The nanobody in this exercise covers a patch of strand and loop, bordered by a helix, on the phosphatase NudJ from Alteromonadales. All structures and binding effects described here are predicted by computer, and none has been measured.

Target sequence: MQERYRPNVTVAAVVHYKGRFLLVEERIDQQIVFNQPAGHIEANESVEQACSRELYEETGIRAQADSLICIYQFQANNNASYLRFTFAIELEALSPIRPQDPQIISAQWLTYDEIKQQQSTHRSPLVMQSIDDYLANKQHDLSILNHDFL

Starting nanobody, numbered sequentially rather than by an antibody scheme: QVQLVESGGGLVQTGDSLRLSCAASGRPISSYGMGWFRQAPGKERELVAAIDFDGDDTYYADFAKGRFTISRDNAKNMLYLRMSSLKPEDTAVYYCAANTSLGVITSEEDVNYWGQGTQVTVSS

Co-folded model of the target and the binder:
């Protein structure tokens, strides 16, 4: 009997302020990688709620998604499969960075060029792709997401 | 990671002016909100002044208002504190500070990187 295909379902936030994007630096298997604030969805929460929760847990910033950039479907190098809901958040004011998750080494505001120069440290190609899609104005109204039946 | 080195401290007389500098290396200062703290002997380290990553917003402690000016030169990777009308109670070690939040530092808890400090001594 064949097991059902069960991709990892994750959320991520492209957070922008005055020409800079927020990335988190984390240690995974003794390697330092950079990613958007991101993580798996959990039971009994909407994908929008998961986005806000992961943002807070990894950076200490409290904000809600403004739009949906894309739902990326991809397969990682270890054959793990992902469905990544990637949101845009445009901040109007800064707040202190205070990661709650001890696996987060830091959160850093980086310019596009700085992020591109560090591309070999990215958790996945989606780190750069998500920012490119944001800059290309590929954003969708959140009304496409319905969680009334949770 | 950024490294911060203060300079410009020294012994001065009451009423004098002094300009502190903080040279940054490793990463551009434009990646950080910046600030100055000071610590007098036997006292807790306290915020003196702070400035956000692009200079649009500043903060001054009450004792510094009207006497001290924080500024930054992102092109030269430098932070400054101009101190005028110095008083004996301004005697302290002054520390350069940076945060990764880009915004104005409000407390020691916001600071990610510290300099080693520069001594300012104001005699009567």
């Amino acid at each position: 009997m064949q097991e059902r295909y069960r991709p990892n379902v994750t959320v991520a936030a492209v957070v922008h302020y005055k020409g800079r994007f927020l990335l988190v630096e984390e240690r995974i298997d003794q390697q330092i990688v950079f990613n958007q604030p991101a993580g798996h969805i959990e039971a009994n929460e909407s994908v929008e709620q998961a986005c806000s929760r992961e943002l807070y847990e990894e950076t200490g910033i409290r904000a809600q998604a403004d739009s949906l950039i894309c739902i990326y479907q991809f397969q990682a190098n270890n054959n793990a499969s992902y469905l990544r809901f990637t949101f845009a958040i445009e901040l109007e004011a800064l707040s202190p960075i205070r990661p709650q998750d001890p696996q987060i080494i830091s959160a850093q505001w980086l310019t596009y060029d700085e992020i591109k120069q560090q591309q070999s440290t990215h958790r996945s190609p989606l780190v750069m792709q998500s920012i490119d899609d944001y800059l290309a104005n590929k954003q969708h109204d959140l009304s496409i997401l319905n969680h009334d039946f949770l | 990671q950024v490294q911060l080195v203060e300079s410009g401290g020294g012994l001065v007389q009451t009423g004098d002016s002094l300009r502190l500098s903080c040279a940054a290396s490793g990463r551009p200062i434009s990646s950080y909100g910046m600030g100055w703290f000071r610590q007098a002997p036997g006292k807790e380290r306290e915020l003196v002044a702070a400035i956000d990553f692009d200079g649009d917003d500043t903060y001054y402690a009450d004792f510094a208002k009207g006497r001290f000016t924080i500024s930054r030169d992102n092109a030269k990777n430098m932070l400054y504190l101009r101190m005028s009308s110095l008083k004996p109670e301004d005697t302290a070690v002054y520390y350069c500070a940076a945060n990764t939040s880009l915004g104005v530092i409000t407390s020691e808890e916001d600071v990610n990187y510290w300099g080693q400090g520069t001594q300012v001594t104001v005699s009567s």

At the start, the binder's CDR3 lies along the target's Leu94–Arg98 loop and reaches Arg20, Ala107 and Trp109. CDR1 meets the target's Arg20, Gln108 and Glu114, while CDR2 meets Lys18 and Arg20. Each mutant is made from, and compared with, the best design so far.

The binder's Ser30, in CDR1, hydrogen-bonds through its backbone to the target's Arg20. What does S30Y do?

Result: The predicted effect is negative, and Ser30 stays. The mutant cannot be placed reliably on the target; a bulky ring may disturb the backbone's approach to Arg20.

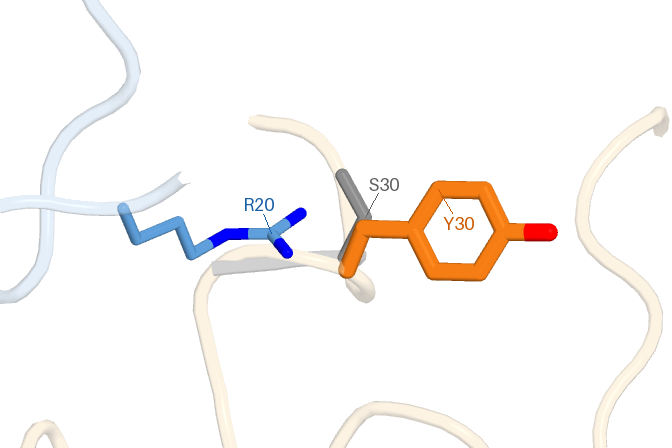
S30Y near the target's Arg20, with the old side chain gray, the new one orange and target residues blue. In every panel, a dashed line is a polar contact in that particular model; the text follows the consensus of the predictions, so the two can differ.

In CDR3, Thr100 hydrogen-bonds to the backbone of the target's Ala107, while Ser101 bonds to that of Ile97 and rests against Pro96 and Ile97. How does T100D+S101R fare?

Result: Computed binding goes down, and both changes are dropped. The binding geometry becomes uncertain. Charged groups may fit poorly so near the target's backbone, though either change could be responsible.

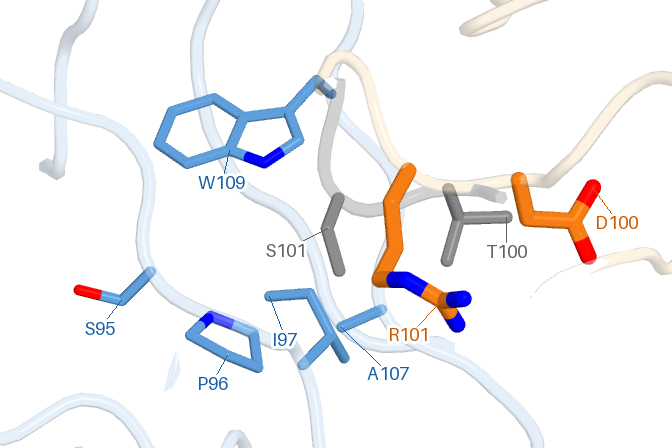
T100D+S101R with the target's Ser95, Pro96, Ile97, Ala107 and Trp109.

Gly103, in CDR3, only grazes the target's Leu94. What follows from G103I?

Result: It is predicted to boost binding and is kept. Ile103 packs against Leu94 and Pro96, probably burying nonpolar surface that glycine leaves open. The binder's Thr100 also gains contact with Gln108, while Phe53 and Asp56 lose the target's Lys18 and Leu102 loses Arg20.

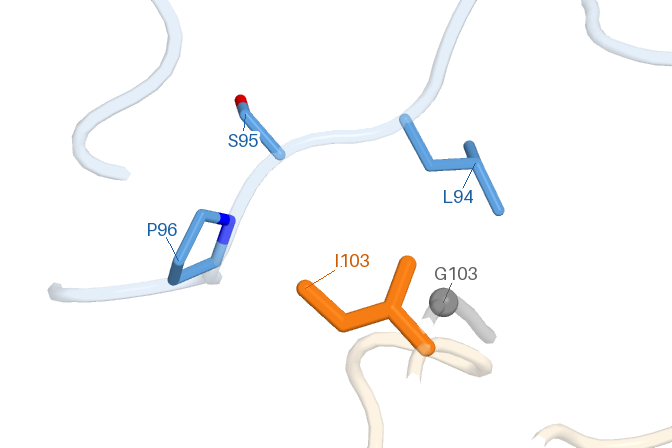
G103I beside the target's Leu94, Ser95 and Pro96.

Phe53, in CDR2, leans on the target's Arg20. What is the effect of F53H?

Result: A predicted gain, so His53 is carried forward. The smaller, more polar ring hardly reaches Arg20, and the contacts do not explain the improvement.

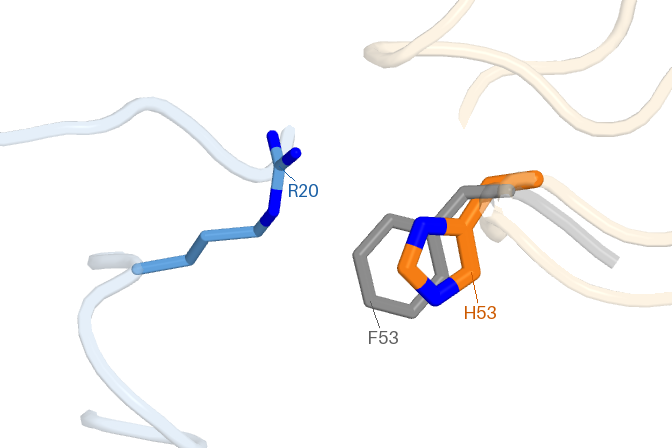
F53H next to the target's Arg20.

The binder's Ile103 now lies against the target's Leu94, Ser95 and Pro96. What happens with I103G?

Result: The reversal is predicted to destabilize the complex greatly, and Ile103 stays. No trustworthy arrangement emerges, consistent with isoleucine anchoring CDR3 on this loop.

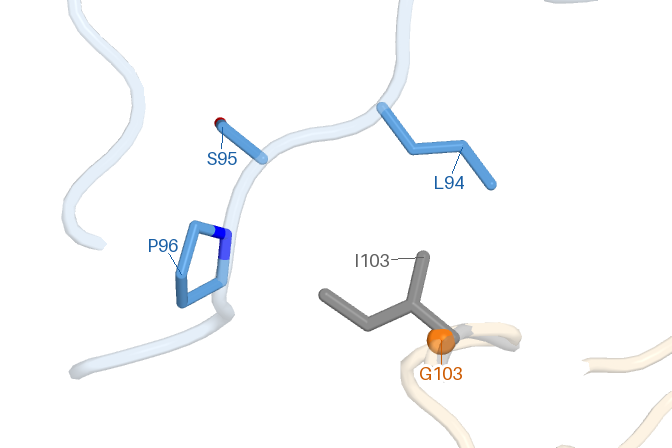
I103G with the target's Leu94, Ser95 and Pro96.

The binder's His53 just brushes the target's Arg20. How does H53W compare?

Result: Computed binding is about the same, and His53 remains. Tryptophan packs against Arg20, but the binder's Tyr113 loses a hydrogen bond to Gln108. More contact with Arg20 seems to bring no net benefit.

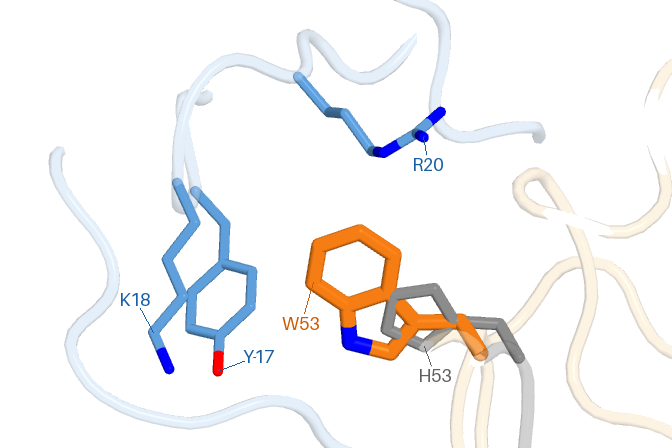
H53W near the target's Tyr17, Lys18 and Arg20.

Thr100 bonds to the backbone of the target's Ala107 and packs against Gln108, while Asn112, also in CDR3, skims Ser106. What does T100N+N112H do?

Result: The predicted effect is positive, and both changes are adopted. His112 packs against Ile97 and hydrogen-bonds to its backbone. Asn100 lightly touches Ile97 and Ser106 through Trp109, and the binder's Tyr113 loses its bond to Gln108. This mutant alone cannot show which change helps.

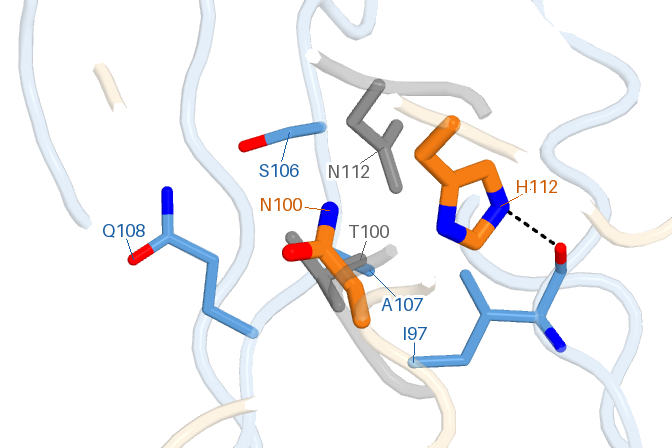
T100N+N112H among the target's Ile97, Ser106, Ala107 and Gln108.

With Asn100 and His112 in place, Ile103 still covers the target's Leu94, Ser95 and Pro96. What does I103G do in this setting?

Result: A large predicted loss, so isoleucine is retained. Glycine makes only faint contact with Leu94, suggesting that the other CDR3 changes cannot replace this packing.

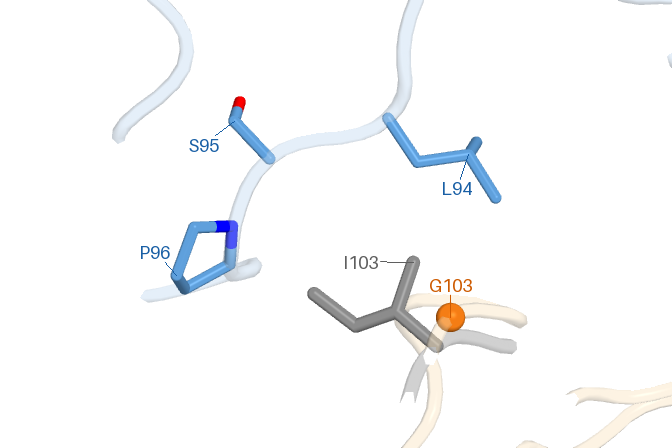
I103G alongside the target's Leu94, Ser95 and Pro96.

The binder's Asn100 sits loosely against the target's Ile97 and Ser106 through Trp109. What comes of N100S?

Result: It is predicted to diminish binding and is discarded. Serine bonds to the Ala107 backbone and packs against Gln108, as threonine did. Elsewhere the binder's Ser31 gains a hydrogen bond to Glu114, but Arg27 loses its salt bridge there and Ile103 loses Ser95. Closer contact at position 100 may shift the binder unfavorably.

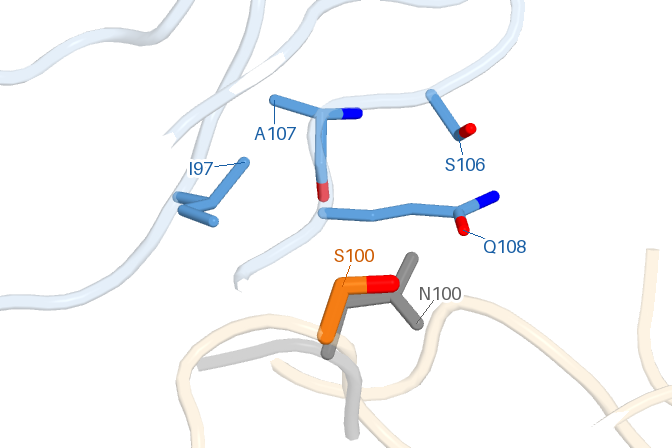
N100S with the target's Ile97, Ser106, Ala107 and Gln108.

Starting from the same lightly touching Asn100, how does N100R fare?

Result: Computed binding goes down sharply, and Asn100 stays. The modelled complex is too uncertain to read contacts from. A long, charged side chain probably does not fit between the target's loop and strand.

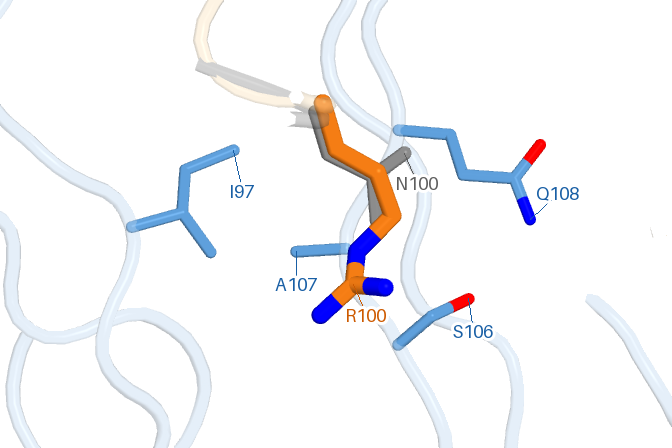
N100R amid the target's Ile97, Ser106, Ala107 and Gln108.

The binder's His112 packs against the target's Ile97 and bonds to its backbone. What is the effect of H112D?

Result: The predicted effect is roughly neutral, and His112 remains. Aspartate makes no lasting contact, the binder's Ile103 loses Ser95, and Arg27 gains a bond to the Trp109 backbone. Histidine's contacts thus look dispensable, hinting that Asn100 mattered more in the earlier pair.

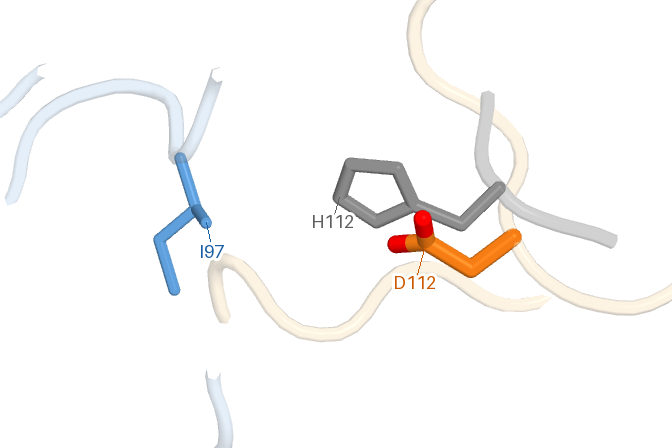
H112D near the target's Ile97.

His53 grazes the target's Arg20, while Ser101 rests on Pro96 and bonds to the Ile97 backbone. What follows from H53P+S101G?

Result: The pair is predicted to diminish binding greatly, and neither change is kept. No dependable binding position is found. Proline could distort CDR2 or glycine could loosen CDR3, but the two effects cannot be separated.

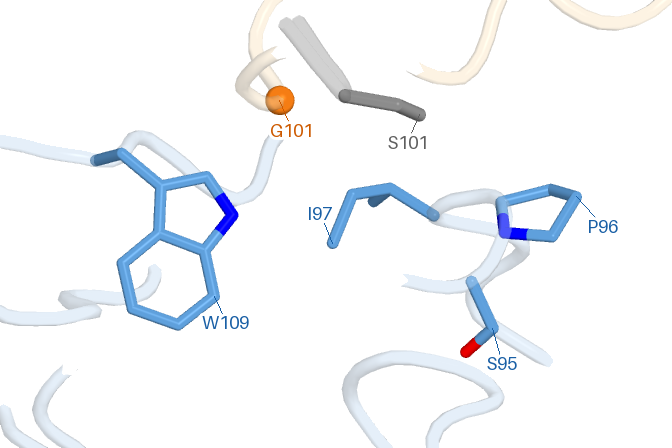
The S101G change with the target's Ser95, Pro96, Ile97 and Trp109.

Tyr32, in CDR1, has no consistent contact with the target. What does Y32F do?

Result: Computed binding goes up, and Phe32 is kept. It makes no consistent contact either, but the binder's Arg27 gains packing on Gln108 and loses its salt bridge to Glu114. Removing the hydroxyl may act indirectly, by reshaping CDR1.

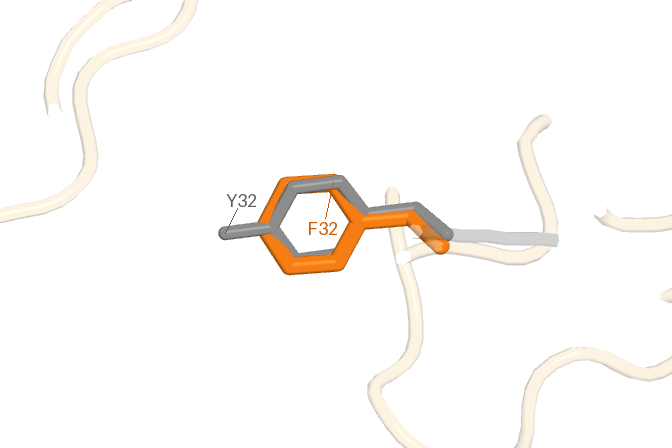
Y32F, with no target residue close enough to draw.

The binder's Ser101 packs against the target's Pro96 and Ile97 and bonds to the Ile97 backbone. How does S101R fare on its own?

Result: The predicted effect is strongly negative, so Ser101 stays. The mutant has no reliable placement, probably because arginine is too large for a spot so close to the target's loop.

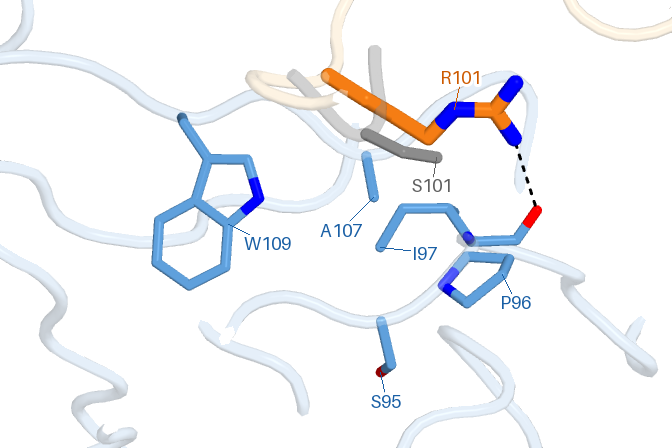
S101R beside the target's Ser95, Pro96, Ile97, Ala107 and Trp109.

The binder's Ile103 currently contacts the target's Leu94 and Pro96. What happens with I103R?

Result: A predicted loss, and Ile103 is retained. Arginine packs against Leu94, Ser95 and Pro96, while the binder's Ser101 loses its packing on Ile97. Its aliphatic stem may partly substitute for isoleucine, but a charged tip probably suits this nonpolar patch less well.

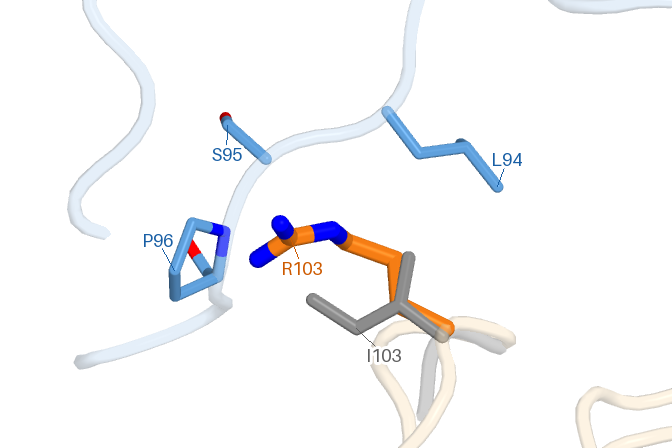
I103R with the target's Leu94, Ser95 and Pro96.

Ile105, in CDR3, makes no persistent contact with the target. What comes of I105P?

Result: It is predicted to stabilize the complex and is kept. Proline makes no persistent contact either, so the contacts offer no explanation; it may stiffen CDR3 in a useful shape.

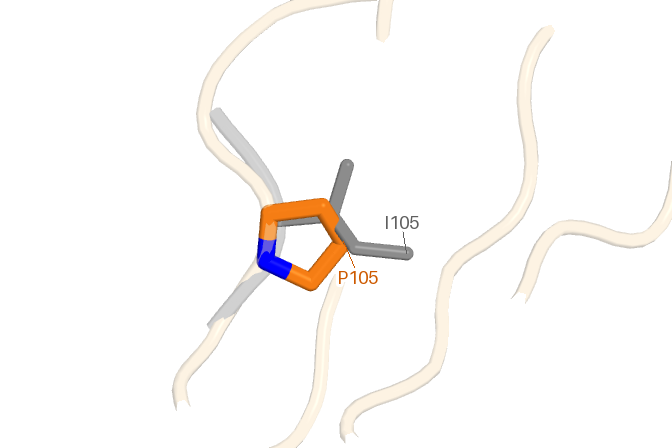
I105P, with no target residue near enough to show.

The best design overall carries Y32F+F53H+T100N+G103I+I105P+N112H. Its modelled interface is confident, and its predicted binding is far better than that of the starting design.

Its sequence: QVQLVESGGGLVQTGDSLRLSCAASGRPISSFGMGWFRQAPGKERELVAAIDHDGDDTYYADFAKGRFTISRDNAKNMLYLRMSSLKPEDTAVYYCAANNSLIVPTSEEDVHYWGQGTQVTVSS

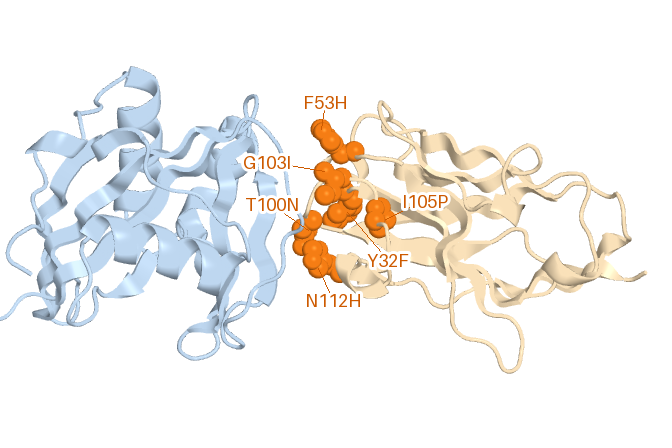
The final complex, with the target pale blue, the binder pale orange and side chains that differ from the start as orange spheres.

The predictions favor a binder whose CDR3 grips the target's Leu94–Arg98 loop. They call for a hydrophobic side chain at binder position 103, such as isoleucine, over Leu94, Ser95 and Pro96, and a small serine at 101 against Pro96 and Ile97. Leu102 on the target's Leu94 and Trp109, and Asp110 paired with Arg98, complete this core, though neither was varied. In CDR1, Ser30 bonds to the target's Arg20 and Arg27 rests on Gln108.

Around the core, the predictions prefer asparagine to serine at binder position 100, and accept histidine or tryptophan at 53 and histidine or aspartate at 112. Phe32 and Pro105 are favored without steady contact with the target. They argue against tyrosine at 30, glycine at 103, arginine at 100, 101 or 103, and the pairing of Pro53 with Gly101. Extra contacts alone do not ensure a predicted gain here; the fit of CDR3 against the target's loop appears to matter more.